The target was an RNA-binding protein from Bacillaceae, with the sequence: MNNRKKIPLRKCIGTGEMKPKKEMIRIVRSKEGEVSIDPTGKKSGRGAYLSLSEEAINAAKKKNSLSNHLDADVPASIYDELLELAAKEKK

The starting binder was a nanobody (VHH), numbered sequentially along its chain: QVQLVETGGGLVQPGGSLKLSCAASGSISSFDLLGWYRQAPGKQRELVATMLGGISFISEDSVKGRFTISRDNAKNTVYLQMNSLKPEDTAVYYCNAENFDYDDPEYWGQGTQVTVSS

The two are predicted to dock like this:
Amino acid sequence: MNNRKKIPLRKCIGTGEMKPKKEMIRIVRSKEGEVSIDPTGKKSGRGAYLSLSEEAINAAKKKNSLSNHLDADVPASIYDELLELAAKEKK
Amino acid sequence: QVQLVETGGGLVQPGGSLKLSCAASGSISSFDLLGWYRQAPGKQRELVATMLGGISFISEDSVKGRFTISRDNAKNTVYLQMNSLKPEDTAVYYCNAENFDYDDPEYWGQGTQVTVSS
């Protein structure tokens, strides 16, 4: 019984793996069409979650899954920023 | 129950610097998100900076390169270093902490006033 915490899970758009939100970053397209990184998960718009790992980021880039899901072009700068963040997060 | 208390606000001339501190009554390492928001008179509260785990984000181009968020887990304290301050940075600054867990509450401090004026 219990004090068990309920941790929300989301599908990683790169690998398809279900993971806790706290291990991933949200990328959002605003109603105006701007694509940005959303660390709080609170920005308005269509969003997707992606694990902060080189593997997941490169998989999403290769599959174009983020652009397809957001129905928008994802600037290369977004992928560059995500890879930079993944490098900071690594172990 | 965690309490957050902001300090370090005050009156500063344009071009000046302030370092805000947010002291937590409990461990800050257990929070998924730690952040600073601000609210100027007549405006809605806006995100300034946040940390997701160990990764920092600055929310707006207008403060990018001038503000830095950091933390000291041993002191259970979150900081906002503000450099090159401008009159438009005048606001009440609030510390925020939360988890993504469905049942965990979001915590806010009472705020600290920052005024940038000659």

All structures were computed, and every statement about binding was inferred from them rather than measured.

The first variant was I55V/F100Y/Y102N/D104N. In the starting binder, I55 lay against target E89 and F100 against target K21 and K22. Y102 touched target P8 and shared a backbone hydrogen bond with K6, while D104 formed a salt bridge with target K5. The variant was a poorer predicted binder. It could not be placed reliably on the target, so the cause remained unclear.

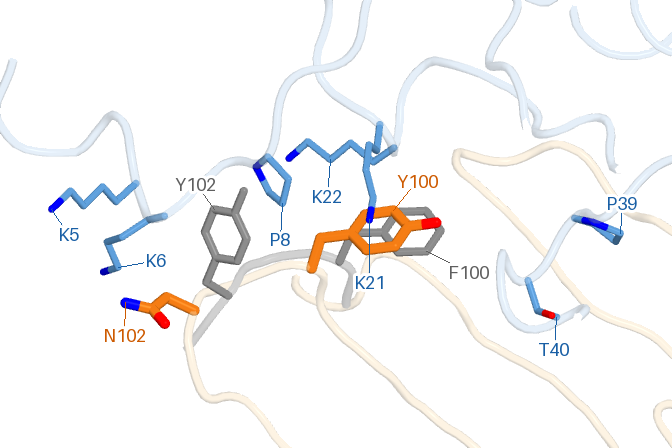
Binder F100Y and Y102N near target K5, K6, K21 and K22, with old side chains gray, new ones orange and target residues blue. Dashes in these pictures mark polar contacts in a single prediction; only those that persist from model to model count as bonds in the text.

L33M/D101T/Y102Q altered binder residues that touched target T40, K5, and K6 with P8, respectively. Predicted affinity was lower than for the starting design. No dependable binding mode emerged to explain the decline.

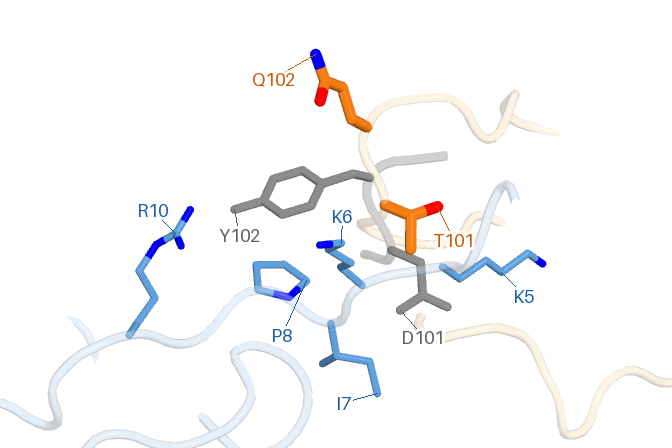
Binder D101T and Y102Q beside target K5, K6 and P8.

E98W/F100N replaced a glutamate paired with target K42 and the ring resting on target K21 and K22. These replacements were predicted to destabilize the complex. The resulting geometry was uncertain, but losing a complementary charge, an aromatic surface or both could account for the result.

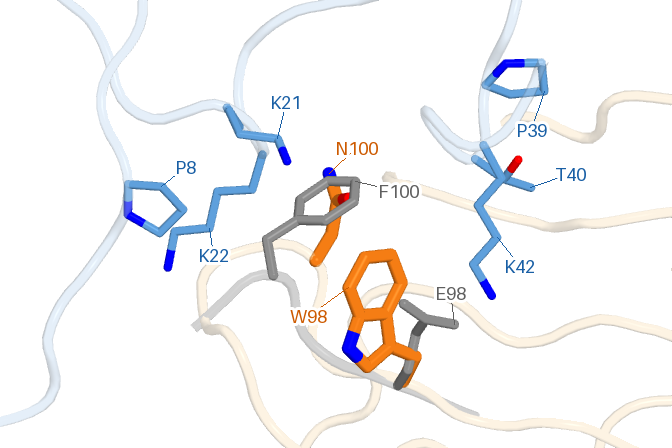
Binder E98W and F100N, superimposed on the earlier pose, near target K21, K22 and K42.

In L52Y/N99T, the original leucine only grazed target K22, M24 and P39, and the asparagine had no consistent partner. The pair was expected to reduce affinity, leaving the starting sequence as the working design. Tyrosine may have been too bulky for the site, although there was no trustworthy pose to confirm this.

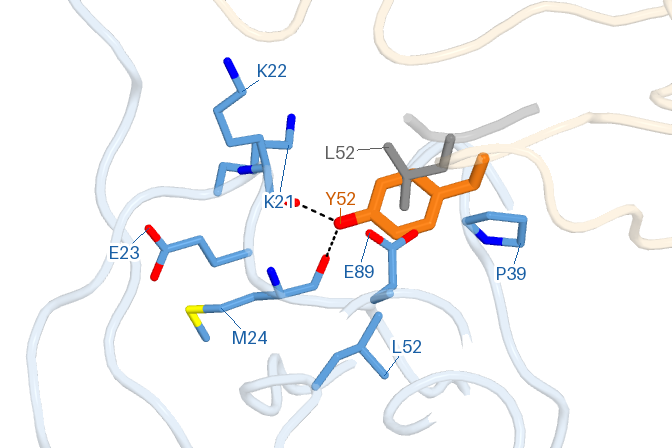
Binder L52Y among target K22, M24 and P39.

L52K/F100W changed the same loosely engaged leucine, together with the phenylalanine on target K21 and K22. This variant was a better predicted binder and became the working design. Binder K52 donated hydrogen bonds to the backbone of target K22 and M24 and lay against P39, while W100 retained both lysine contacts. Elsewhere, binder D101 gained a salt bridge with target K22, I55 reached target K88, and Y102 shifted its packing from target K6 to K5. Lysine probably suited the site because its slender chain could deliver an amine to backbone carbonyls, though the broader indole may also have contributed.

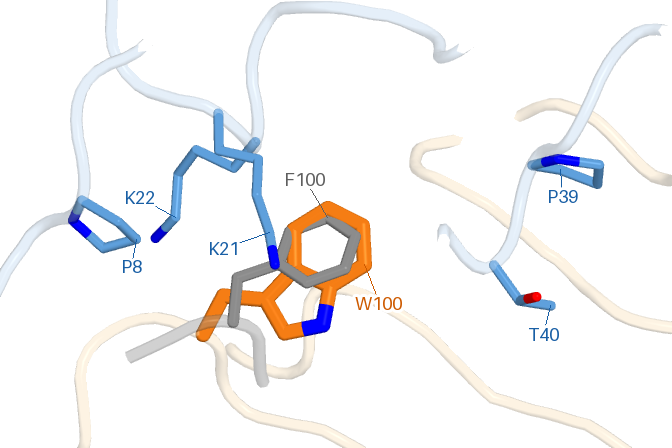
Binder F100W beside target K21, K22 and T40.

G54R/I55L/N99D combined two positions lacking steady contacts with I55, which now rested on the target helix at L85, K88 and E89. Predicted affinity was higher, and all three replacements were carried forward. Binder R54 hydrogen-bonded to the backbone of target K91, L55 kept the helix contacts, and D99 remained unengaged. Arginine's reach toward the end of the target chain offered the simplest explanation, but its effect was not isolated.

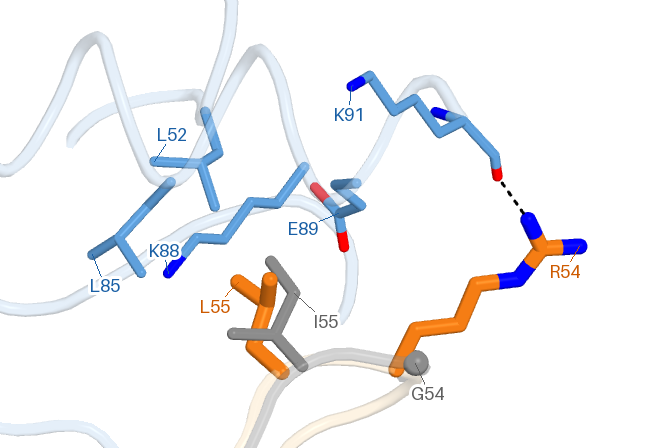
Binder G54R and I55L near target L85, K88, E89 and K91.

D32Y/R54Y/W100L/Y102D affected all three binding loops. Binder D32 had formed a salt bridge with target K22, R54 had bonded to target K91, W100 had covered target K21 and K22, and Y102 had touched target N3 and K5. The variant was a much poorer predicted binder, with no reliable placement. Removing a charge pair, a hydrogen-bonding arginine and a large ring together probably cost too much support.

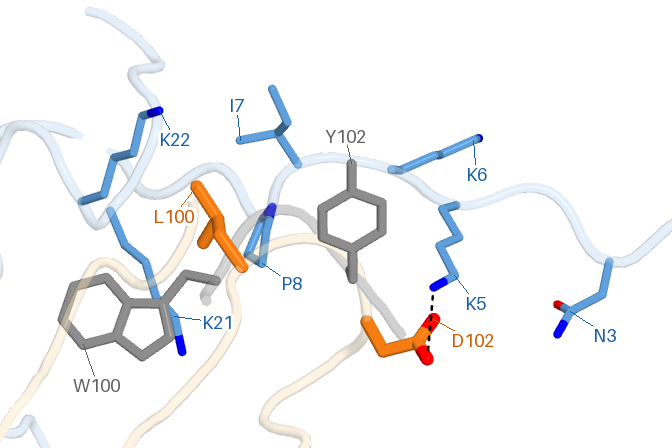
Binder W100L and Y102D near target N3, K5, K21 and K22.

L55H/D103E changed the leucine on target L85, K88 and E89, and an aspartate that touched target K6 and shared a backbone hydrogen bond with R4. Predicted affinity was far lower. Binder H55 nevertheless kept the helix contacts and added a hydrogen bond to target E89, and R54 gained one to the backbone of target K88. E103 still touched K6 but lost the bond to R4. That loss, or the cost of burying a polar ring, may have outweighed the gains, though the contacts did not explain so large a decline.

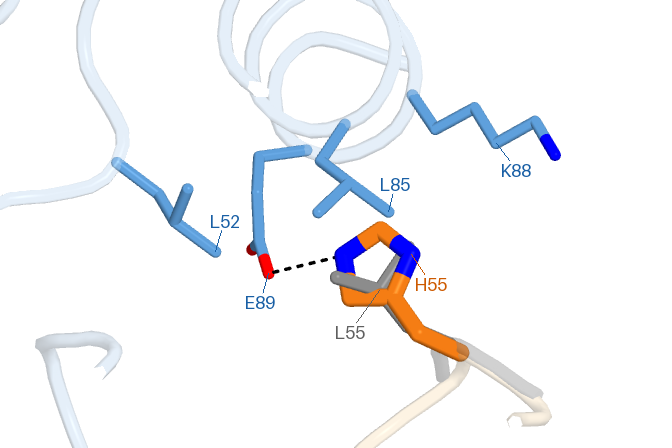
Binder L55H against target L85, K88 and E89.

In F31L/K52L/S56P/D103G, the engaged binder residues were K52, bonded to the backbone of target K22 and M24, and D103, which met target R4 and K6. The combination was expected to reduce affinity. Binder L52 lay against target I25 and P39 without the hydrogen bonds, while L31, P56 and G103 had no lasting contacts. Binder D101 also lost a backbone bond to target K6, although D104 gained a salt bridge with target K21. Nonpolar packing apparently did not make up for the lost polar contacts, and proline and glycine may also have altered the loops.

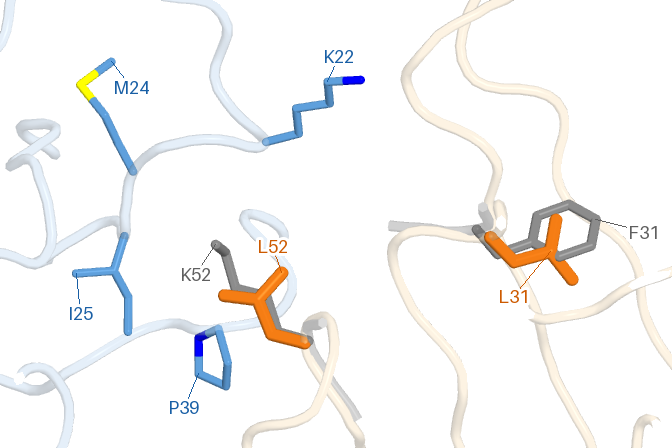
Binder K52L and F31L with target K22, M24, I25 and P39.

D32L/K52L/N96Q replaced the aspartate paired with target K22, the lysine bonded to the target backbone, and an asparagine that just brushed target K42. It was predicted to destabilize the complex severely. No clear pose was obtained, but neither leucine could have reproduced its predecessor's polar interactions around target K22.

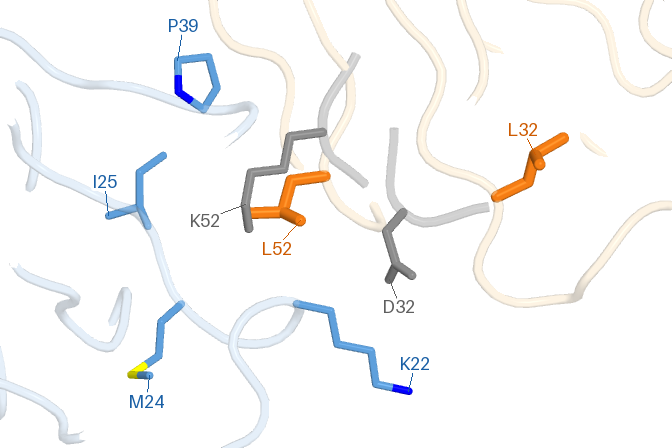
Binder D32L and K52L near target K22, M24 and P39.

R54M/F57Q/D101S/D103G changed the arginine bonded to target K91 and the phenylalanine seated on target I25, P39 and L85. It also replaced two aspartates that between them engaged target R4, K5, K6 and K22. Predicted affinity was much lower, and the binder's position became uncertain. Glutamine was probably ill suited to the hydrophobic patch, while removing acids could have weakened attraction to the basic surface.

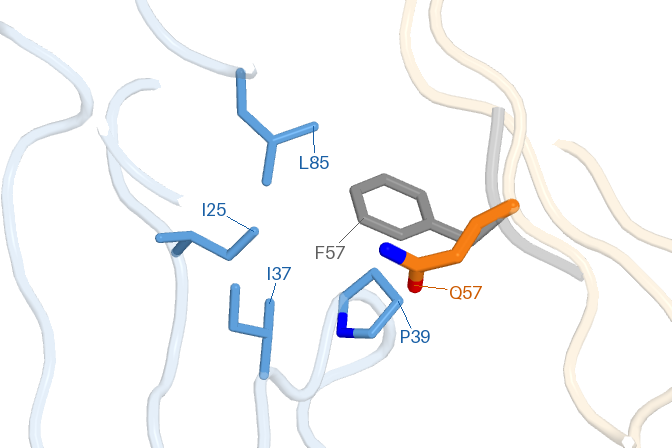
Binder F57Q, overlaid on the earlier pose, with target I25, I37, P39 and L85.

F57E/Y102H again replaced the ring on target I25, P39 and L85, along with the tyrosine on target N3 and K5. The result was a far poorer predicted binder that lacked a well-defined pose. The likeliest cause was the carboxylate, which would be costly to strip of water against nonpolar residues, although a contribution from H102 could not be excluded.

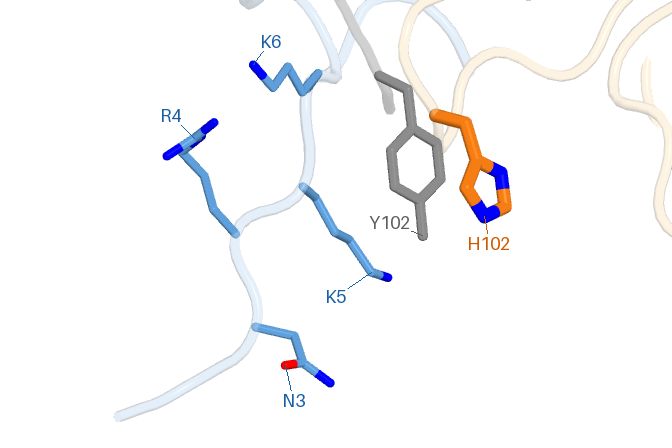
Binder Y102H beside target N3, R4, K5 and K6.

K52R/R54N/L55I varied the residues bonded to the target backbone at K22, M24 and K91, as well as the leucine on the target helix. The set was expected to reduce affinity. Binder R52 and I55 preserved their predecessors' contacts, whereas N54 scarcely reached target K91. This pointed to asparagine being too short to maintain the hydrogen bond, without ruling out subtler effects at the other positions.

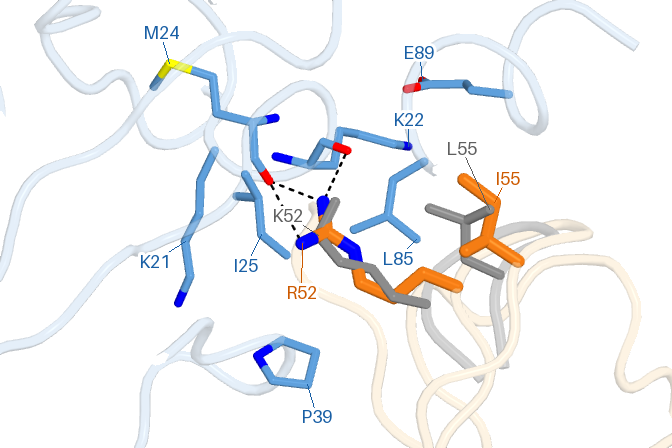
Binder K52R and L55I with target K22, M24, L85 and E89.

K52Q/R54A changed only the two donors to the backbone of target K22, M24 and K91. Predicted affinity was far lower. Binder Q52 retained the bond to target M24 but lost K22 and P39, and A54 had no steady partner. Long, positively charged donors therefore seemed important at one or both positions.

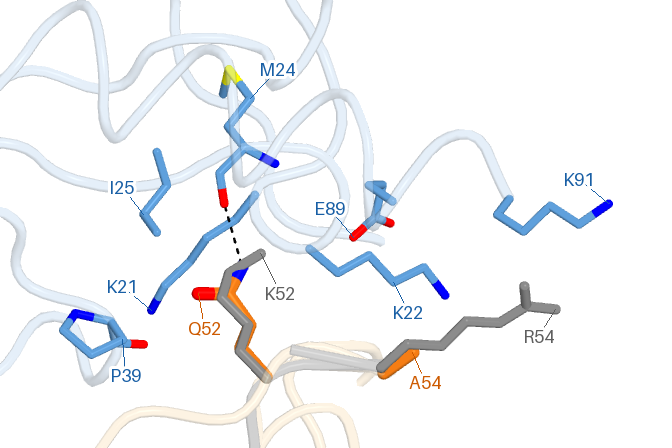
Binder K52Q and R54A near target K22, M24, P39 and K91.

D32T/S56A/Y102K/P105A replaced the aspartate paired with target K22, the tyrosine on target N3 and K5, and two residues without regular contacts. It was expected to enhance affinity and became the working design. Binder T32 touched target K22 without a salt bridge, K102 merely skimmed target K5, and neither alanine engaged the target. Binder K52 and D101 gained packing against target K22, and W100 against target T40, while T50 lost its contact with T40 and D101 its backbone bond to target K6. The loops may have settled more closely around K22, but the contacts did not single out a responsible replacement.

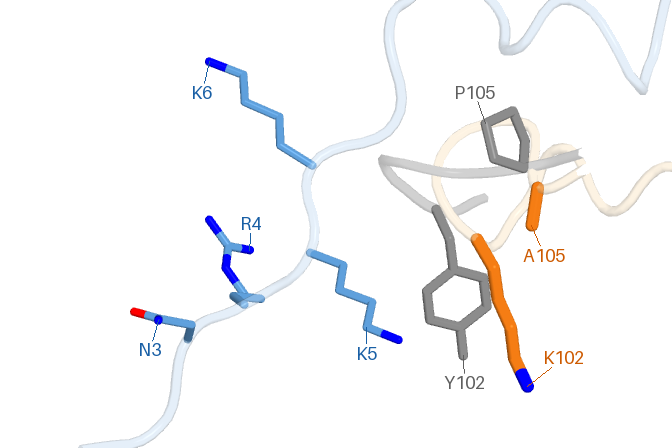
Binder Y102K and P105A with target N3, R4, K5 and K6.

R54S/L55F exchanged the arginine bonded to target K91 and the leucine on target L85, K88 and E89. The pair was predicted to destabilize the complex greatly, and no credible arrangement was found. Serine probably lacked the reach for the backbone bond, and phenylalanine may have crowded the helix.

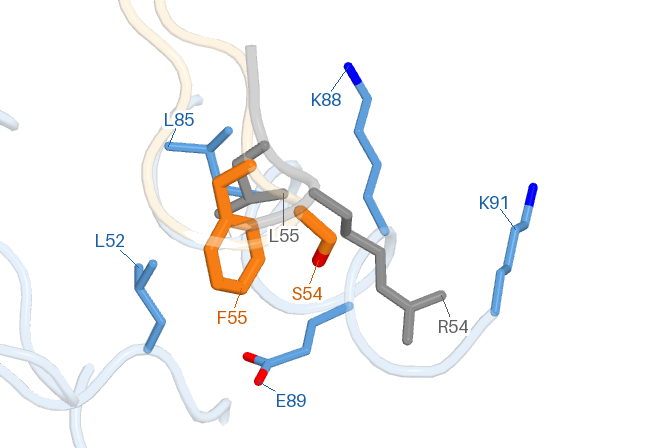
Binder R54S and L55F near target L85, K88, E89 and K91.

D101L/D104E altered aspartates that, in the working design, formed salt bridges with target K22 and K21, respectively. The variant was a much poorer predicted binder. Binder E104 preserved its salt bridge, but L101 left target K22 for I7, and binder K52 no longer packed against K22. Loss of the charge at position 101 was thus the more plausible cause.

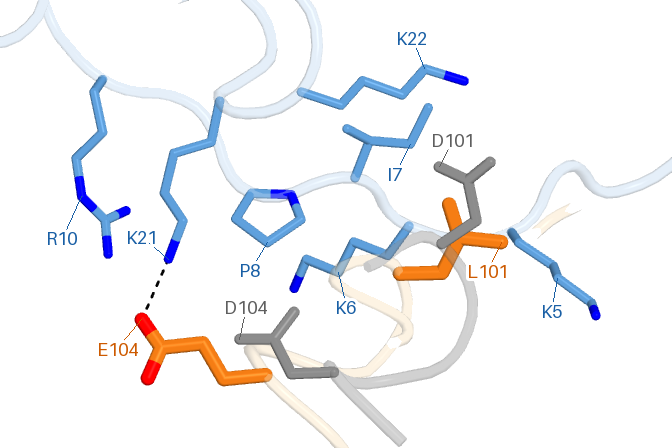
Binder D101L and D104E among target I7, K21 and K22.

The best design overall carried D32T/L52K/G54R/I55L/S56A/N99D/F100W/Y102K/P105A. It was a far better predicted binder than the starting nanobody, with a confidently modelled interface. Its sequence was: QVQLVETGGGLVQPGGSLKLSCAASGSISSFTLLGWYRQAPGKQRELVATMKGRLAFISEDSVKGRFTISRDNAKNTVYLQMNSLKPEDTAVYYCNAEDWDKDDAEYWGQGTQVTVSS

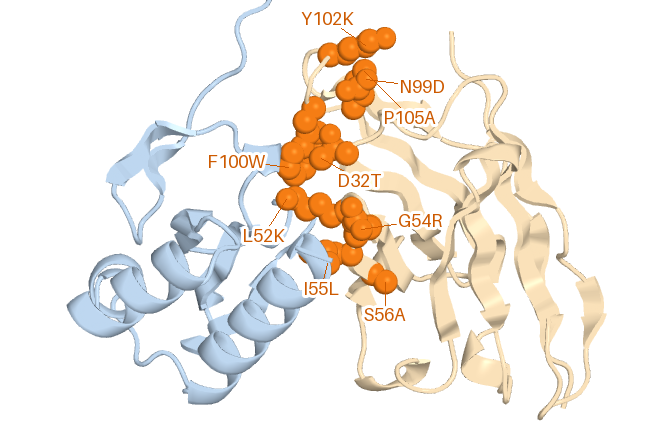
The whole final complex, with the target pale blue, the binder pale orange and side chains differing from the start as orange spheres.

Taken together, the predictions favored a binder that surrounded target K21 and K22. This called for a long cationic donor at binder position 52 to reach the backbone of target K22 and M24, a broad aromatic at 100 to cover the lysine side chains, and an acid at 101 to pair with K22. Acids at 104, facing target K21, and at 98 and 106, facing target K42, completed the charge match. Alongside these, the preferred design placed phenylalanine at 57 on the hydrophobic patch of target I25, P39 and L85, leucine at 55 on the neighboring helix, and arginine at 54 within reach of the target K91 backbone. Neither a salt bridge at 32 nor a ring at 102 was required.

The predictions disfavored variants with polar or charged residues at 57, rings at 55, uncharged residues in place of K52 or R54, or no acid at 101. Because every variant combined replacements, these preferences remained inferences from recurring patterns rather than isolated effects.